# Side chain changes in a minibinder against a bacterial glutaredoxin domain-containing protein

The target was a bacterial glutaredoxin domain-containing protein, possibly just one domain of it, and the starting design was a 92-residue minibinder. All structures and outcomes here were predicted by computer and may not match real binding.

Target sequence: MSELLYITAEDCHLCEHSRTVLDQLGIERRELNVDSDDAMALAARGIPLSFLPVLTDGERVFAYGRFSAKRLAAELGIS

Starting design: PLSPAEREFLARQLEFMIHGLKEQKREGASEEDLKFSARYMVRYIAKFPKFRLVKEDPEFRARLYSILEFLNRILEGDNEILEALLEEYPPQ

The two are predicted to dock like this:
Amino acid sequence: MSELLYITAEDCHLCEHSRTVLDQLGIERRELNVDSDDAMALAARGIPLSFLPVLTDGERVFAYGRFSAKRLAAELGIS
Amino acid sequence: PLSPAEREFLARQLEFMIHGLKEQKREGASEEDLKFSARYMVRYIAKFPKFRLVKEDPEFRARLYSILEFLNRILEGDNEILEALLEEYPPQ
Repeated sequence: MSELLYITAEDCHLCEHSRTVLDQLGIERRELNVDSDDAMALAARGIPLSFLPVLTDGERVFAYGRFSAKRLAAELGIS
Repeated sequence: PLSPAEREFLARQLEFMIHGLKEQKREGASEEDLKFSARYMVRYIAKFPKFRLVKEDPEFRARLYSILEFLNRILEGDNEILEALLEEYPPQ
């Protein structure tokens, strides 16, 4: 699996909630602020970042907004 | 006329926006969380110049306008950037 990127902003309650879901599932990722150059490059390539947070590998969006542990585990193939 | 790549970009962006707002509302998000997401989305649309491409296609123009109106209802007309966007992206 390609590196997972977790795109967030400051003062984002959904981002804090969904981070706890990622931690609960043990999902390794690189966290990026949406205003960072790397996140802007993703947006320029067409990855939608208009609703945060976003979990992506740079091509596919695996989850965004308020994560569900059950849905995310199924999406990533985690038992 | 829009290229196939431009059409795919706009369709993906607009679908992402409306789905995110509807899901957040369906999940019972607080008014505060809905307003945070709406204010962020307004800034995102204003910041990203590729959204101007909607002006090349009446269907995409109408879809973006509908999203802006929905955001305006969430924010209760209390957002200066959104007021400017509504002027920039009128329904016709």

The binder met the target mainly through two helices. On helix 1, F9 rested on target G46, while R12 and Q13 lay against target P48 and hydrogen bonded to the target backbone at E59 and G46, respectively. Binder F16 sat among target P48, F51 and Y64. Farther along, binder M17 touched target S50, binder H19 hydrogen bonded to target Y64, and binder Q24 met target L14 and F51.

On helix 2, D33 hydrogen bonded to target H13, and F36 covered target D11 and C12. Binder S37, Y40, M41 and Y44 lined the target loop from L49 to L52. Binder K47 formed a salt bridge with target D35, and F48, just past the helix, touched target A43.

Each design below was compared with the parent sequence, meaning the best sequence found up to that point.

Design 1. Swapped into the starting sequence, the E27→Q change boosted predicted binding to the target. The glutamate on helix 1 had only grazed target R66, whereas the glutamine settled against it. Despite its opposite charge, the glutamate had formed no salt bridge, so a neutral amide of similar size may have fitted better at little cost. Q27 was carried forward.

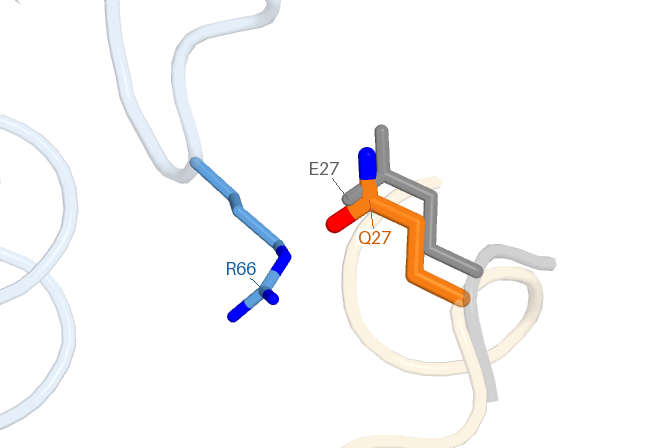
The E27→Q change, with the old side chain in gray, the new one in orange and target R66 in blue. Throughout, dashed lines are the polar contacts of just the one model drawn; a bond that most other predictions lack is treated as absent in the text.

Design 2. The F36→K variant showed greatly reduced binding in the prediction. The lysine on helix 2 formed a salt bridge with target D11 but gave up the ring's close fit over target D11 and C12. Helix 1 contacts also shifted, with R12 and Q13 losing their original hydrogen bonds and Q13 turning to target S50. An exposed charge pair was apparently a poor trade for a broad nonpolar face, and F36 stayed.

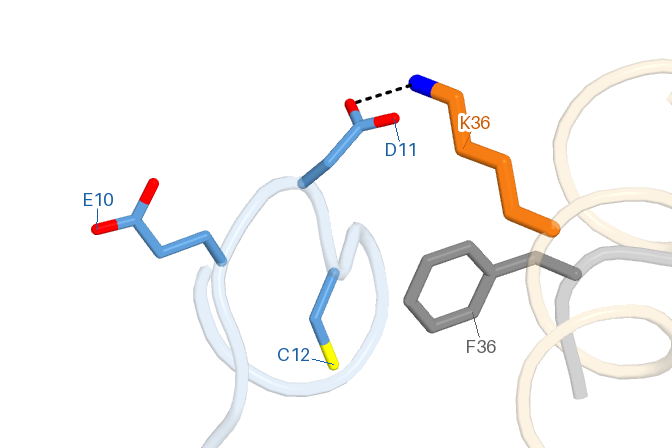
The F36→K change beside target E10, D11 and C12.

Design 3. For the Q24→R variant, computed affinity relative to the parent sequence fell sharply. Like the glutamine, the arginine on helix 1 lay against target L14 and F51, but it also brought a positive charge close to target R66. Binder D33 lost its packing with target H13 as well. Repulsion between the two arginines was the likely cause, and the change was dropped.

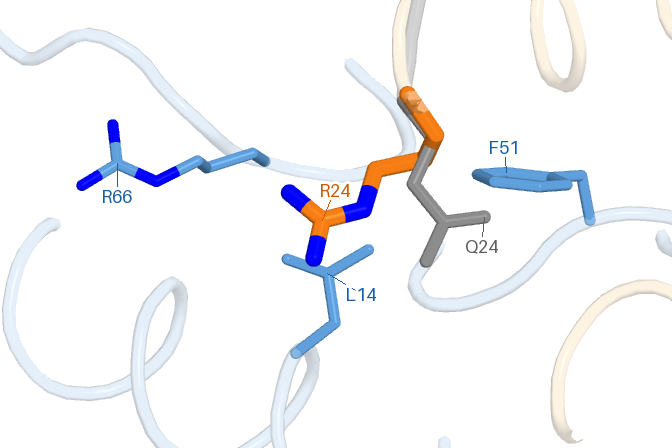
The Q24→R change with target L14, F51 and R66.

Design 4. Placed in the parent sequence, the F36→Q change severely impaired modelled binding. The glutamine hydrogen bonded to the target backbone at D11 and H13, replacing the ring's contact with target D11 and C12. Polar groups must shed water to make such bonds, so their net gain can be small. As with lysine, the loss of aromatic surface seemed to matter more, and F36 was kept.

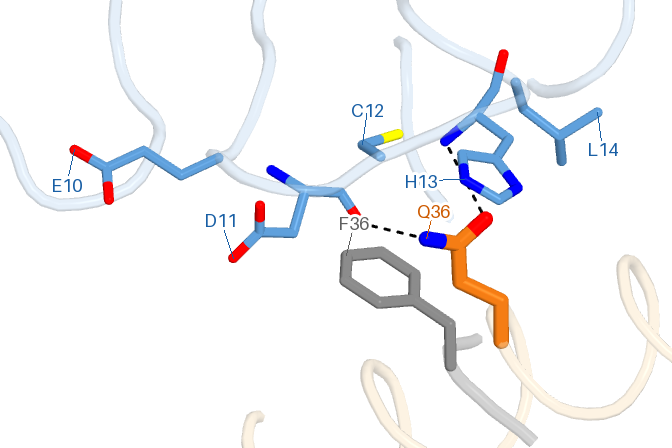
The F36→Q change along target residues E10 to L14.

Design 5. The K50→R variant was predicted to bind less well. This helix 3 position lay at the rim of the interface, where lysine and arginine alike only brushed target A44. Binder F48 gained a contact with target M40, so the contacts offered no explanation for the decline. The parent sequence retained K50.

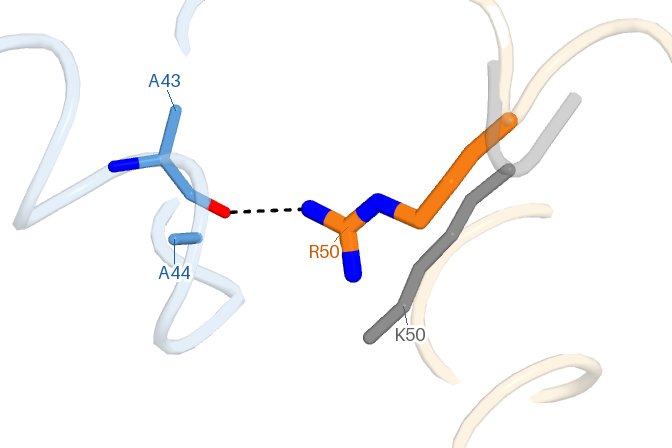
The K50→R change near target A43 and A44.

Design 6. For the G20→V variant, expected affinity dropped steeply. The glycine on helix 1 had scarcely reached target F51 and Y64, and the valine pressed against both. However, binder Q27, D33 and M41 lost their packing with target R66, H13 and F51, respectively. The branched side chain probably acted as a wedge where glycine had allowed a close approach, and it was not adopted.

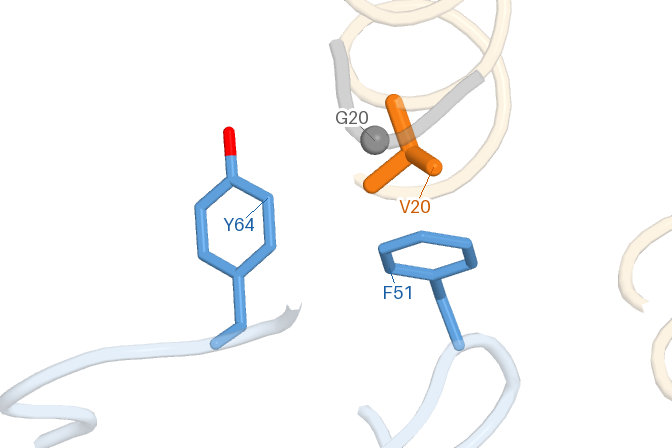
The G20→V change with target F51 and Y64.

Design 7. Introduced into the parent sequence, the Q27→K change strongly weakened predicted binding. The glutamine had leaned on target R66, but the lysine found no lasting partner, and binder R12 lost its hydrogen bond to target E59. This again suggested that a positive charge was unwelcome near target R66. Q27 remained.

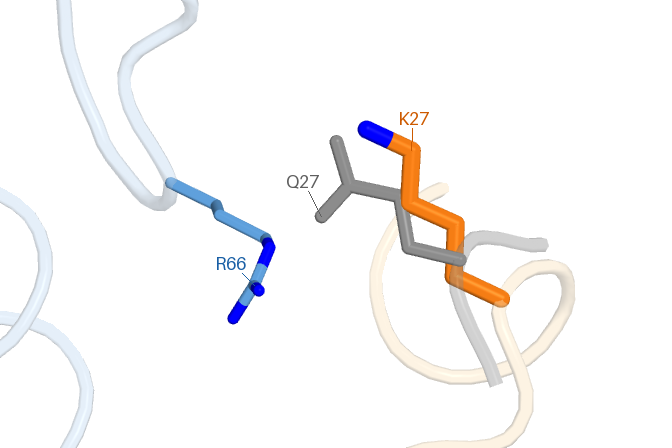
The Q27→K change with target R66.

Design 8. The F16→Y variant showed reduced computed binding. The tyrosine on helix 1 still met target P48 and Y64, but it exchanged contact with target F51 for V61, and its backbone no longer hydrogen bonded to target Y64. Binder F9, R12 and Q13 lost their links to target G46 and E59, with Q13 bonding to target S50 instead. Making room for the hydroxyl may have displaced the helix. F16 was retained.

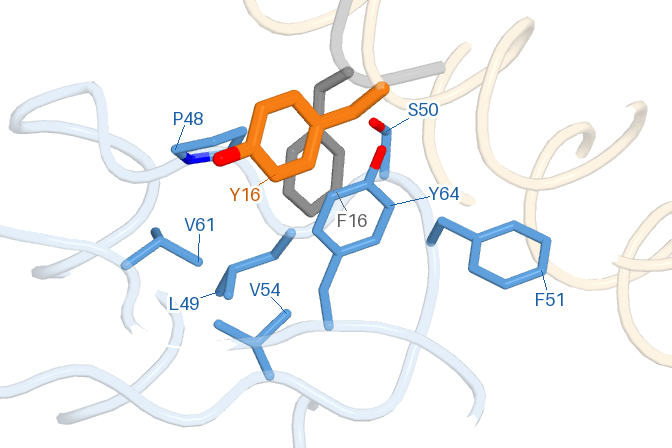
The F16→Y change among target residues including P48, F51, V61 and Y64.

Design 9. For the Y40→H variant, predicted affinity relative to the parent sequence rose. The histidine on helix 2 preserved the tyrosine's contacts with target V34, S50 and L52 and its hydrogen bond to the backbone of target L49. The differences lay nearby, where binder Y44 now reached target A43 and binder F48 reached target M40. The smaller ring may have let the helix seat more closely, although the F48 contact had also appeared in poorer designs and could not explain the gain alone. H40 joined Q27 in the parent sequence.

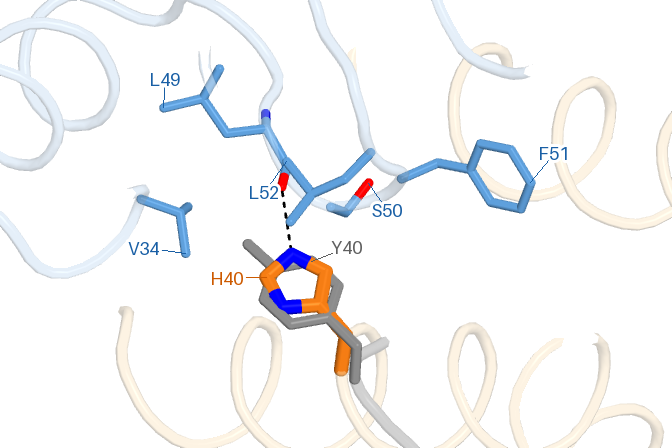
The Y40→H change with target V34 and residues L49 to L52.

Design 10. Swapped into this new parent sequence, the F9→W change impaired modelled binding. The tryptophan, early in helix 1, hydrogen bonded to the backbone of target A43 instead of resting on target G46. Binder F16 and H19 gained interactions, but R12 and Q13 lost their hydrogen bonds to the target backbone. The larger ring seemed to unsettle its neighbors, and F9 stayed.

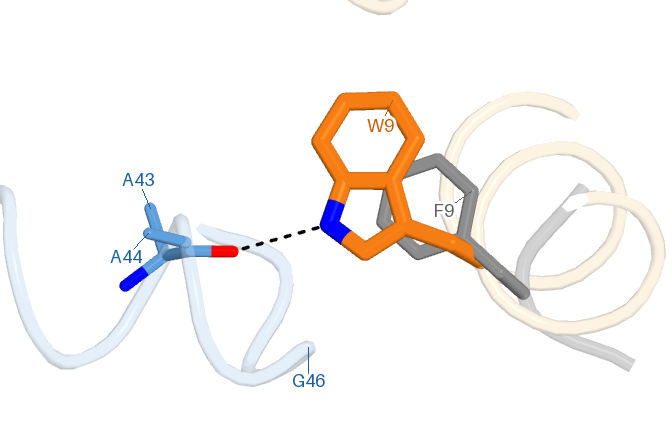
The F9→W change beside target A43, A44 and G46.

Design 11. The F36→Q variant, now made with H40 present, showed much weaker predicted binding. Glutamine again traded the ring's cover of target D11 and C12 for hydrogen bonds to the target backbone at D11 and H13. This time binder R12 also lost its bond to target E59. The preference for phenylalanine thus held in both backgrounds, and the change was discarded.

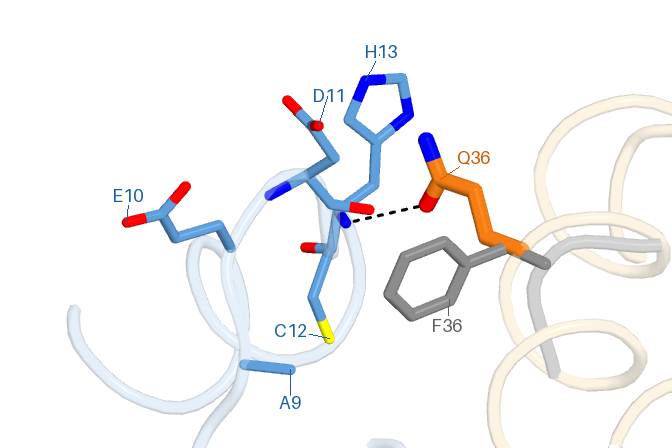
The F36→Q change along target residues A9 to H13.

Design 12. For the F16→L variant, computed affinity fell far below that of the parent sequence. Leucine touched the same target residues, P48, F51 and Y64. Yet, as with tyrosine, binder F9, R12 and Q13 let go of target G46 and E59, and Q13 switched to target S50. The exact shape of phenylalanine appeared to position this stretch of helix, and it was kept.

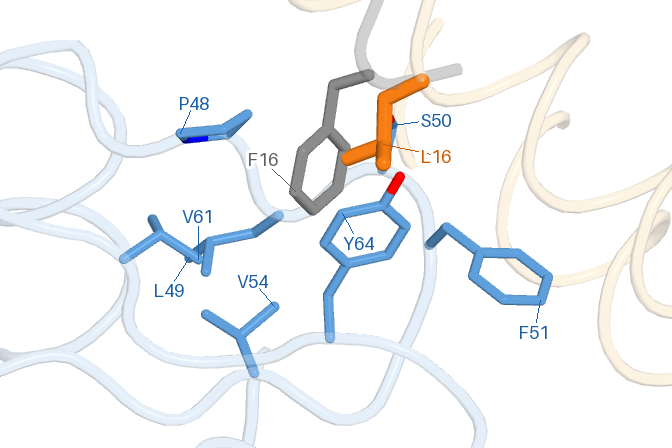
The F16→L change among target residues including P48, S50, F51 and Y64.

Design 13. Made in the parent sequence, the Q13→L change greatly diminished expected binding. Leucine stayed against target P48 and its backbone bonded to target S50, but its side chain could not replace the amide's hydrogen bond to target G46. Binder R12, F16 and M41 also lost interactions with target E59, F51 and S50, respectively. The glutamine probably helped anchor helix 1, and it remained.

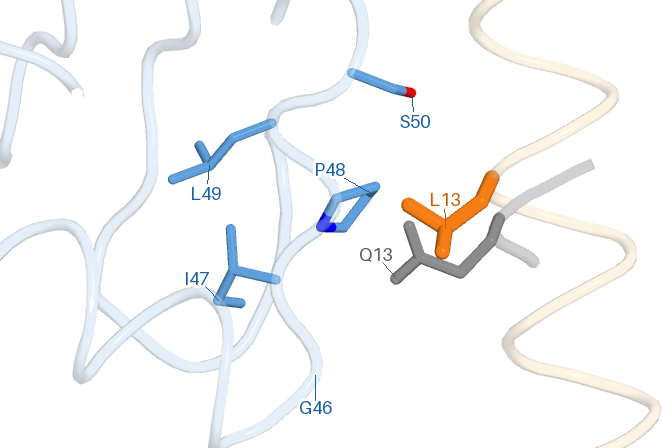
The Q13→L change along target residues G46 to S50.

Design 14. The R43→H variant showed reduced binding in the prediction. Both side chains on helix 2 made only glancing contact with target D35, and binder H19 gained a hydrogen bond to target Y64. The contacts did not account for the result, though a longer-range attraction between the arginine and target D35 may have been lost. R43 was kept.

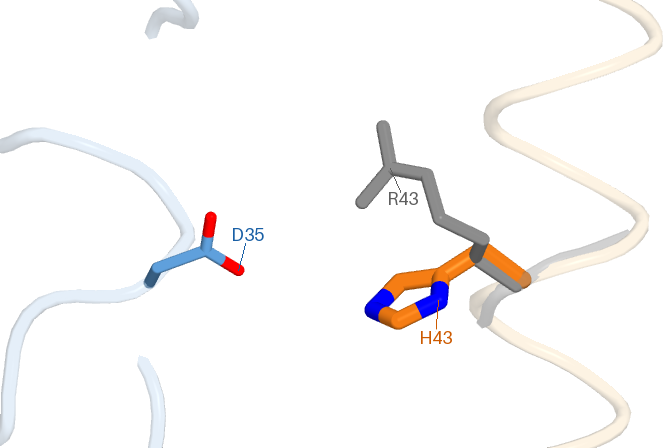
The R43→H change near target D35.

Design 15. For the K47→R variant, predicted affinity stayed about level. At the end of helix 2, arginine reproduced both the lysine's salt bridge with target D35 and its contact with target M40. The two long, positive side chains appeared interchangeable, and the parent sequence kept K47.

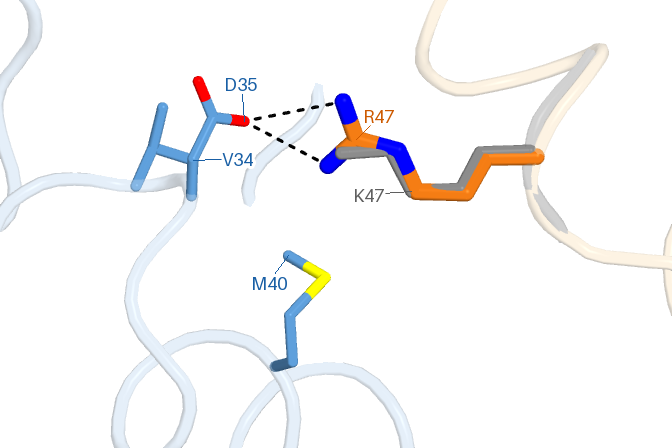
The K47→R change with target V34, D35 and M40.

Design 16. Swapped into the parent sequence, the K47→W change did not appreciably alter modelled binding. Tryptophan gave up the interactions with target D35 and M40 and found no stable replacement, while binder F48 moved from target M40 to A44. The salt bridge therefore seemed to contribute little overall. The change was not carried forward.

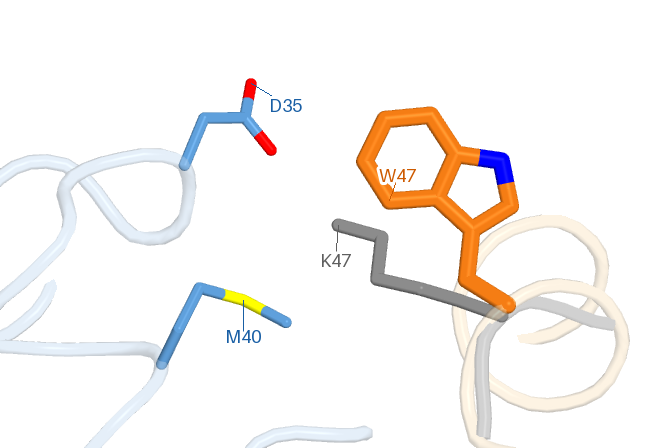
The K47→W change with target D35 and M40.

The best sequence overall was design 9, carrying E27→Q/Y40→H. It was predicted to bind far better than the starting design, and its interface was modelled with confidence.

Final design: PLSPAEREFLARQLEFMIHGLKEQKRQGASEEDLKFSARHMVRYIAKFPKFRLVKEDPEFRARLYSILEFLNRILEGDNEILEALLEEYPPQ

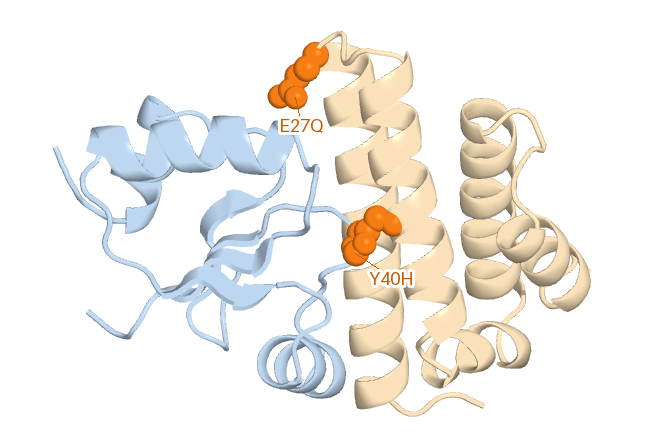
The final complex, with the target in pale blue, the binder in pale orange and the changed side chains Q27 and H40 as orange spheres.

The predictions favored a binder whose two helices fitted closely around the target loop from G46 to L52. On helix 1, they preferred phenylalanine at positions 9 and 16, glutamine at 13 to bond with the target backbone, and glycine at 20 opposite target F51 and Y64. Near target R66, neutral glutamines did best at binder positions 24 and 27. On helix 2, they favored phenylalanine at 36 over target D11 and C12, and the compact, hydrogen-bonding ring of histidine at 40. Binder position 47 tolerated very different side chains, whereas R43 and K50 were better left alone despite their sparse contacts.

The changes to avoid, according to the predictions, were positive charge near target R66, added bulk at binder positions 9 and 20, a different shape at 16, a nonpolar side chain at 13 and polar ones at 36. A new hydrogen bond or salt bridge generally did not make up for disturbing the existing fit.